Mutating a minibinder against an Hpt domain

A tyrosine stands out on one target helix, where the starting binder meets it with a tyrosine, an aspartate and a histidine of its own. The target is an Hpt domain-containing protein from Roseobacteraceae, possibly a single domain of it, and the 93-residue minibinder engages it through its second and third helices. All structures and outcomes here are computed, with nothing measured at the bench.

Target sequence: MCRQISRSPLQRLLVAIGGGRDDLDELRSEYLSMAPELVQRLIGAHARGDLETLRITAHELKYNARDFGAEDLADLCEALERRARQGADIDRGELDKIAAAEENARVLLARLDLSDV

Starting binder: EDKLLKLLLALLLALEFLVAEEAEEESESSASDKLDLFEELYDLFHELVDSAVSSSSAGDDSSSEKVIAKLLKELWKLFRDFRKIFNKKARNN

Here is the predicted structure of the unmutated complex.
Amino acid sequence: MCRQISRSPLQRLLVAIGGGRDDLDELRSEYLSMAPELVQRLIGAHARGDLETLRITAHELKYNARDFGAEDLADLCEALERRARQGADIDRGELDKIAAAEENARVLLARLDLSDV
Amino acid sequence: EDKLLKLLLALLLALEFLVAEEAEEESESSASDKLDLFEELYDLFHELVDSAVSSSSAGDDSSSEKVIAKLLKELWKLFRDFRKIFNKKARNN
């Protein structure tokens, strides 16, 4: 069984927003819509050599991934953010890994039964 | 809790200002300055979420807890709004 979505961050979100699972589902829907757009922003920023946009986009996706338990994606975004801060050359393959991890997390999170949280 | 509520209200006002600045395009604030502020506010937001979860105790039924939950939901939406505006500009190059 693949355990790529940690439930502990979702439980924390649920507590923070007052325990409403309808509200949590709304936040999940926002994440599912936003995360692919952030990946496209990473790809575009990389193609332009825009390390500042790359850095902050990786920062955003890292935190959102952690909020929803997509910890592998968050770890990849943290590494990308660190390299961008250092001004390092960033391999397109690193972005491809992030895109794949985002897609995988998106599928698992969309299928997750929030009553189990 | 009074301190958490005050910090959440201050964060809300700062973030509303940041979103308005990003939306207006007439601002001469650099993109770098706005991104740095966003990062600071986003980090503070997650610290305040942790504080809210920690202070959620068996001391139930506080009206403050309901206001805090409302403020956290509003802050989440404002961060979404900034991301949408910023992402739209980046897409347009």
């Amino acid at each position: 069984m693949c355990r790529q979505i940690s439930r502990s961050p979702l439980q924390r979100l649920l507590v923070a927003i007052g325990g409403g699972r309808d509200d949590l589902d709304e936040l999940r829907s926002e994440y599912l819509s936003m995360a692919p757009e952030l990946v496209q922003r990473l790809i575009g920023a990389h193609a332009r050599g825009d390390l500042e946009t790359l850095r902050i986009t990786a920062h955003e996706l890292k935190y959102n991934a952690r909020d929803f338990g997509a910890e592998d994606l968050a770890d990849l975004c943290e590494a990308l953010e660190r390299r961008a801060r250092q001004g390092a050359d960033i391999d397109r393959g690193e972005l491809d890994k992030i895109a794949a991890a985002e897609e995988n997390a998106r599928v698992l999170l969309a299928r997750l039964d929030l009553s189990d949280v | 809790e009074d301190k958490l509520l005050k910090l959440l209200l201050a964060l809300l006002l700062a973030l509303e200002f940041l979103v308005a600045e990003e939306a207006e395009e007439e601002s001469e604030s650099s993109a770098s300055d706005k991104l740095d502020l966003f990062e600071e506010l986003y980090d503070l937001f997650h610290e305040l979420v942790d504080s809210a979860v920690s202070s959620s105790s068996a001391g139930d039924d506080s009206s403050s807890e309901k206001v805090i939950a409302k403020l956290l939901k509003e802050l989440w939406k404002l961060f979404r709004d900034f991301r949408k505006i910023f992402n739209k500009k980046a897409r347009n190059n």

Every mutation is in the binder. Each mutant is built on and compared with the baseline, the best design at that point.

Mutant 1. E26S leaves predicted binding about the same. The position lies in a binder loop, and neither glutamate nor serine keeps up any contact with the target, so the lost charge appears to matter little. The starting design remains the baseline.

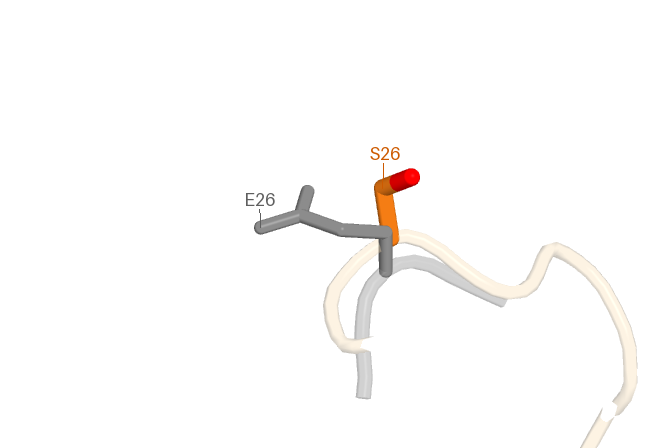
E26S, with the old side chain in gray and the new in orange; target residues, blue in close-ups, are too distant to appear here. Dashes in these pictures mark polar contacts in a single prediction; the description keeps to bonds found in a majority of the models.

Mutant 2. V53L/N87H is expected to reduce affinity. In the baseline, V53 on helix 2 rests against target V15, and N87 on helix 3 against target R41. The mutant cannot be placed reliably on the target, so its new contacts are unknown and the loss cannot be assigned to either larger side chain. Both mutations are dropped.

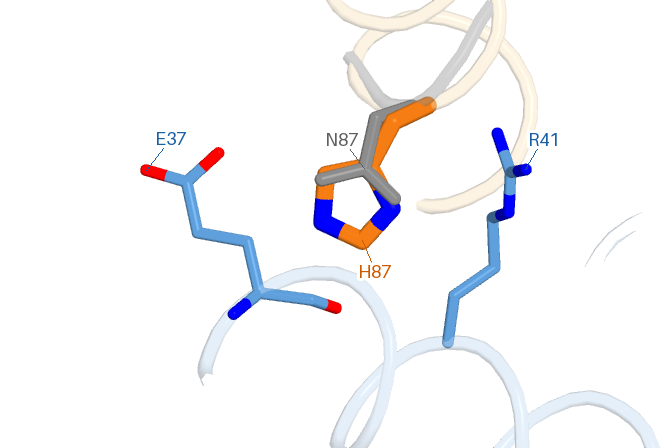
N87H, laid onto the earlier design's pose, beside target E37 and R41.

Mutant 3. L35F/W76I scores below the baseline and is set aside. Binder L35, on helix 2, lies against target E52 and I56, while W76, on helix 3, spreads across target L13, L27, D67 and F68. Isoleucine probably cannot cover as much of that mostly nonpolar patch as an indole ring, but the mutant has no trustworthy pose and the mutations are not separated here.

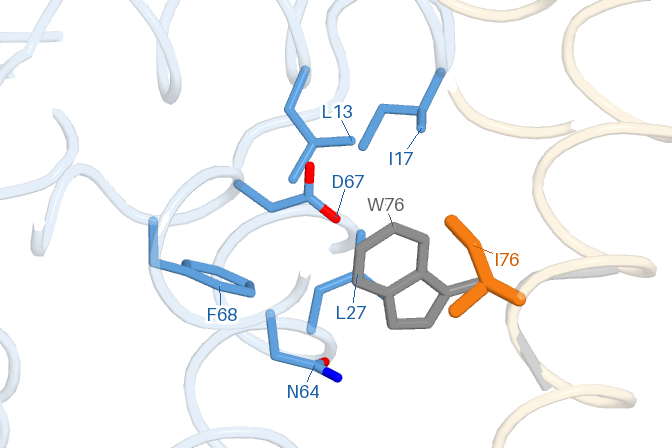
W76I among target L13, I17, L27, N64, D67 and F68.

Mutant 4. S32Q is a predicted loss. The serine, on binder helix 2, hydrogen-bonds to target E52. Glutamine can also donate a hydrogen bond but may be too long for this spacing, a tentative reading because the mutant's placement is uncertain. S32 stays.

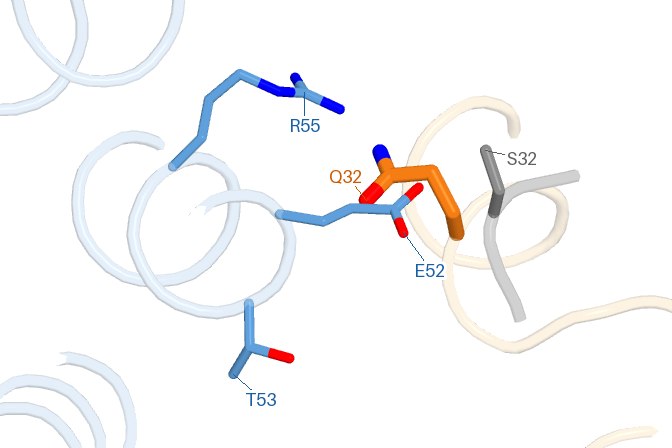
S32Q, laid onto the earlier design's pose, near target E52, T53 and R55.

Mutant 5. D36T is predicted to boost binding. On helix 2, the aspartate forms a salt bridge with target R55 but also sits close to the negative charge of target E52. Threonine only grazes target E52 and I56. Relief of the repulsion plausibly outweighs the lost bridge, particularly as binder E39 also pairs with R55. D36T enters the baseline.

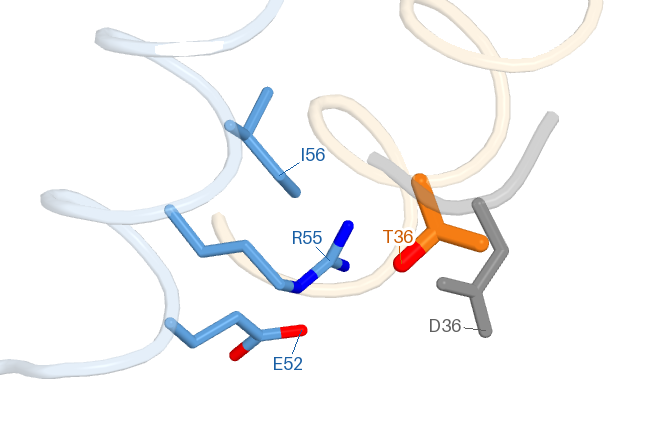
D36T with target E52, R55 and I56.

Mutant 6. R83S brings a large predicted gain. The arginine, on helix 3, lies against target M34 and forms a salt bridge with target E60. Serine keeps the M34 contact, hydrogen-bonds to E60 and adds a backbone hydrogen bond with target R41. Elsewhere, binder W76 gains contact with target I17 and a hydrogen bond to target D67, and binder F86 reaches target T53. The smaller residue may let the helix seat better along its length. R83S is carried forward.

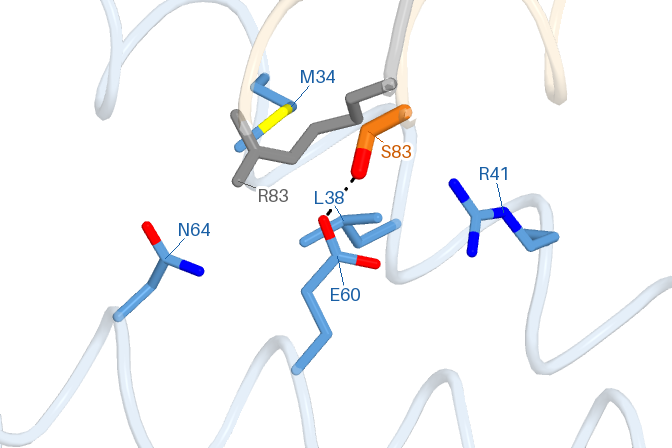
R83S amid target M34, L38, R41, E60 and N64.

Mutant 7. S83F/F86S is strongly disfavored by the calculation and is discarded. Phenylalanine at 83 touches target M34, E37 and L38 but gives up the hydrogen bonds to target R41 and E60. Serine at 86 replaces ring packing against target R41 and T53 with a hydrogen bond to R41. Binder N87 and W76 also lose their hydrogen bonds to target R41 and D67, respectively. Moving the bulk along helix 3 may unseat it, though either mutation could be responsible.

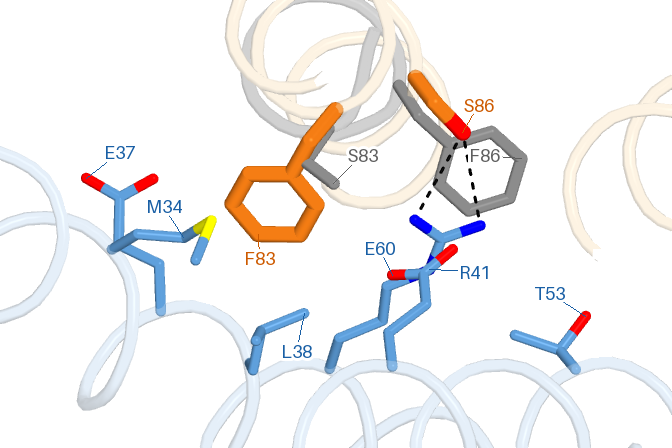
S83F/F86S with target M34, E37, L38, R41, T53 and E60.

Mutant 8. H46Y is expected to reduce affinity sharply. Both rings, on helix 2, lie against target Y63, but only histidine hydrogen-bonds to target D67. The compact imidazole seems to put a donor where the longer tyrosine cannot, and aromatic contact alone looks insufficient. The baseline keeps H46.

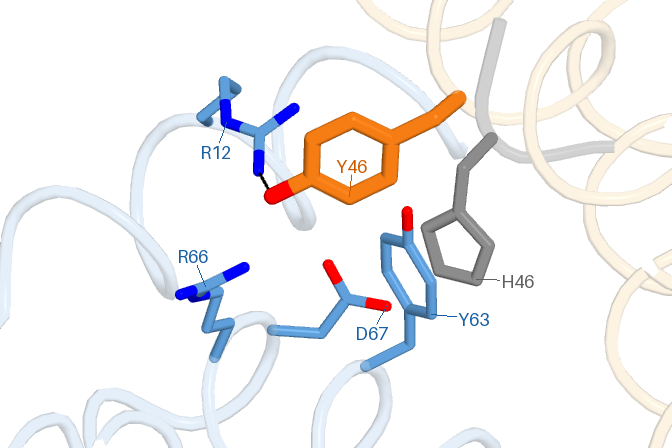
H46Y beside target R12, Y63, R66 and D67.

Mutant 9. E39D scores far below the baseline. The glutamate, on helix 2, lies over target H59 and bridges to target R55 and R85. The shorter aspartate hydrogen-bonds to H59 and pairs with target K62 instead, while staying near the like charge of target E81. The pose shifts: binder S32 loses target E52, and binder F38 and Y42 lose target E60. A misplaced charge may be drawing the helix out of register, however conservative the exchange looks. E39 is retained.

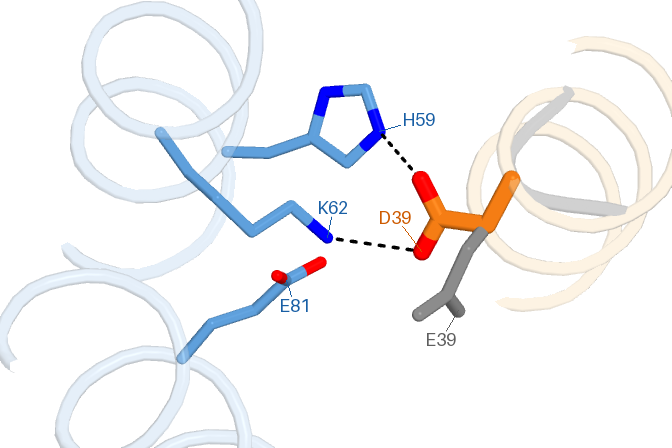
E39D, with the old binder laid onto the new pose, near target H59, K62 and E81.

Mutant 10. T36S/N87L is predicted to diminish binding and is not kept. Serine at 36 skims target E52 and I56 just as threonine does. Leucine at 87 trades a hydrogen bond to target R41 for packing against target E37, L38 and R41. Binder S83 also loses its backbone bond with R41, and binder F86 leaves target T53. These contacts point toward position 87, without isolating it.

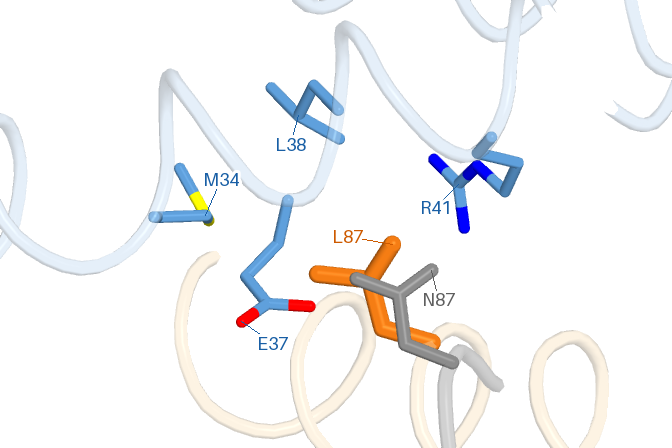
N87L with target M34, E37, L38 and R41.

Mutant 11. E39P scores level with the baseline, which stands. Proline forfeits the salt bridges to target R55 and R85, but nestles against target I56 and H59, with a backbone hydrogen bond to H59. Although proline usually strains a helix, its packing may compensate. The bridges thus appear dispensable, suggesting that E39D suffers more from the shifted pose than from their absence.

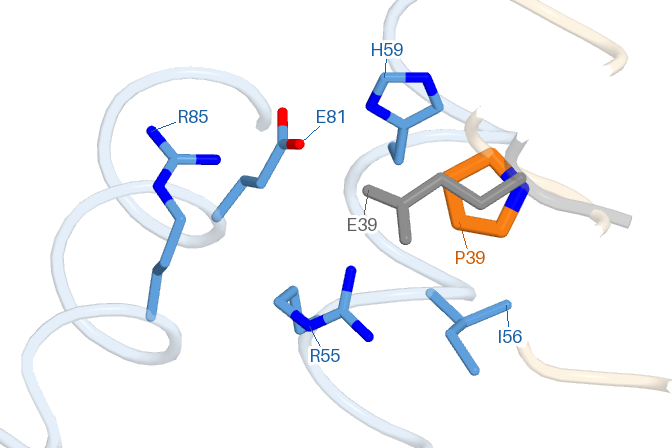
E39P among target R55, I56, H59, E81 and R85.

Mutant 12. F79T is a large predicted loss. Neither residue at this helix 3 position has a lasting target contact, so direct interactions do not explain the result. Binder Y42, however, loses target Y63 and N64 and hydrogen-bonds to target E60 instead. The phenylalanine may brace the binder's helices or position neighboring side chains. It stays in the baseline.

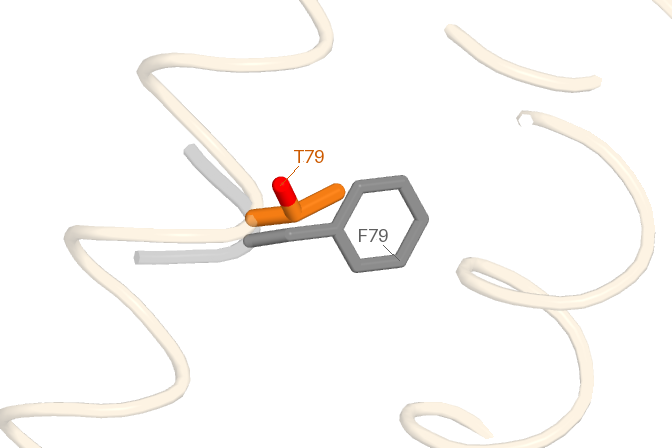
F79T, with no target residue near enough to be drawn.

Mutant 13. L35F makes no appreciable difference to predicted affinity and is not adopted. Leucine touches target I56 in this baseline, and phenylalanine touches both I56 and target E52, so the site seems to accept either hydrophobic shape. This casts suspicion on W76I in mutant 3, although the baseline has since changed.

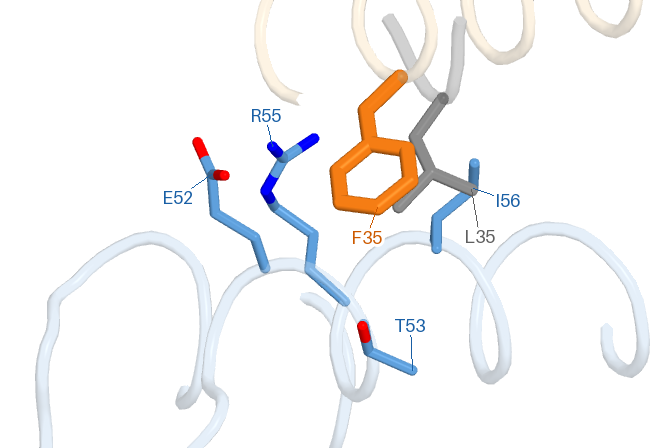
L35F next to target E52, T53, R55 and I56.

Mutant 14. R91M is neutral in the calculation. Near the binder's C terminus, the arginine only brushes target E37, and methionine makes no persistent contact. The backbone bond between binder S83 and target R41 disappears at no evident cost, so that bond alone is unlikely to be decisive. The baseline is unchanged.

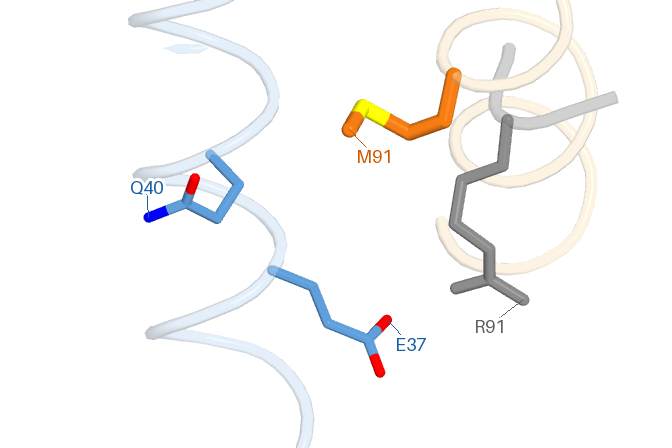
R91M near target E37 and Q40.

Mutant 15. L72V/N87T is expected to enhance affinity. Both helix 3 positions keep their roles: valine rests on target A16 as leucine does, and threonine preserves the hydrogen bond to target R41. Binder V53 gains target R12, while binder W76 leaves target I17 and touches target D67 without hydrogen-bonding to it. The shorter side chains may fit more snugly, but the contacts offer no clear cause and neither mutation can claim the credit. Both join the baseline.

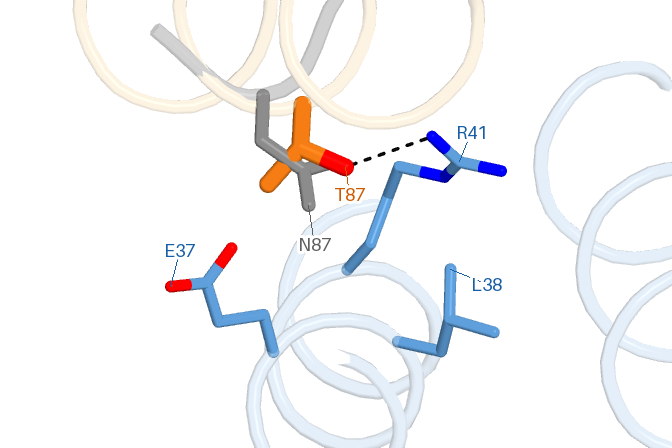
N87T with target E37, L38 and R41.

Mutant 16. S56Q/A69L is predicted to diminish binding greatly. On helix 2, glutamine presses against target V15, which serine hardly reaches. On helix 3, leucine takes over alanine's contact with target I17. Meanwhile binder K73 loses I17, and the distant binder S32 and F38 lose target E52 and E60, respectively. Added bulk at one end, from either mutation or both, may lever the other end away. Neither is kept.

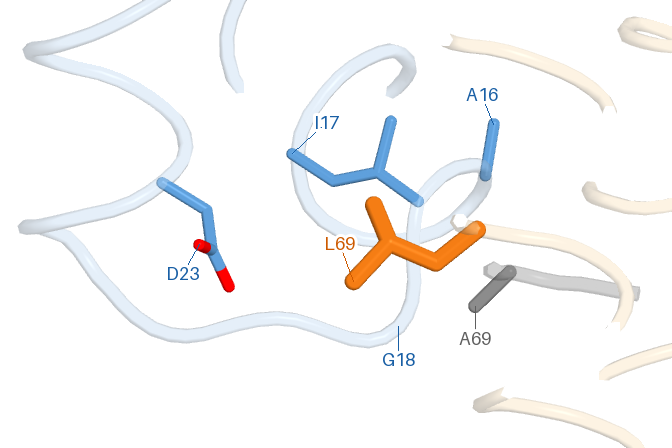
A69L beside target A16, I17, G18 and D23.

Mutant 17. Y42R is favored by the calculation. The tyrosine, on helix 2, contacts target E60 and Y63 and hydrogen-bonds to target N64. Arginine still lies along Y63 and adds a salt bridge to target D67, so a long cationic side chain appears to suit this aromatic and acidic patch. Binder H46 exchanges its bond to D67 for a backbone hydrogen bond with target R12, and binder D43 gains packing against Y63. Y42R is carried forward.

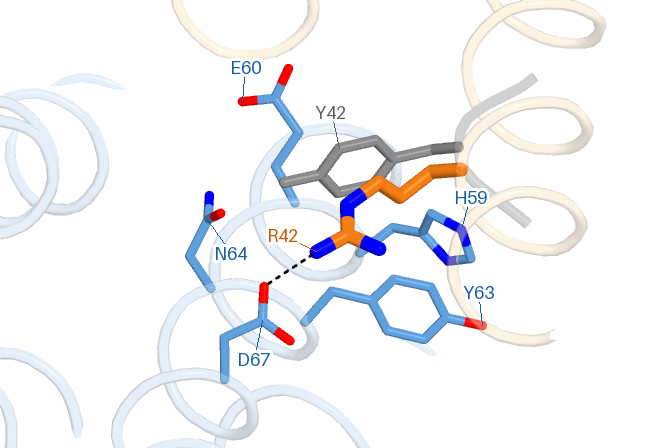
Y42R among target H59, E60, Y63, N64 and D67.

The best design overall is mutant 17, which carries D36T/Y42R/L72V/R83S/N87T and scores far above the starting binder in predicted binding.

Final binder: EDKLLKLLLALLLALEFLVAEEAEEESESSASDKLTLFEELRDLFHELVDSAVSSSSAGDDSSSEKVIAKLVKELWKLFRDFSKIFTKKARNN

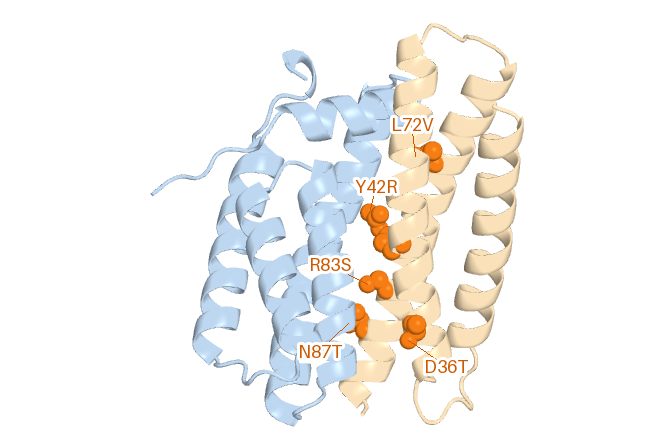
The whole final complex, with the target in pale blue, the binder in pale orange and the side chains that differ from the start as orange spheres.

Along binder helix 2, the predictions favor polar residues around target Y63: arginine at 42 to pair with target D67, and histidine rather than tyrosine at 46. Binder D43 hydrogen-bonds to target H59 and Y63, and binder D50 pairs with target R12, though neither is varied. Near target E52 and I56, the preference is for serine at 32, leucine or phenylalanine at 35 and a small uncharged residue at 36. Position 39 accepts glutamate or proline.

Along helix 3, the favored design holds W76 against target L27, Y31 and F68, keeps F79 as a likely internal support, and sets K73, K77 and R80 opposite target D23, E26 and E30. Around target R41, it combines small hydrogen-bonding residues, serine at 83 and threonine at 87, with the ring of F86. The calculations argue against glutamine at 32, aspartate at 36 or 39, threonine at 79 and arginine at 83. With less certainty, because the mutations come in pairs, they also discourage shrinking 76 or 86, placing phenylalanine at 83 or histidine or leucine at 87, and adding bulk opposite target V15 and I17.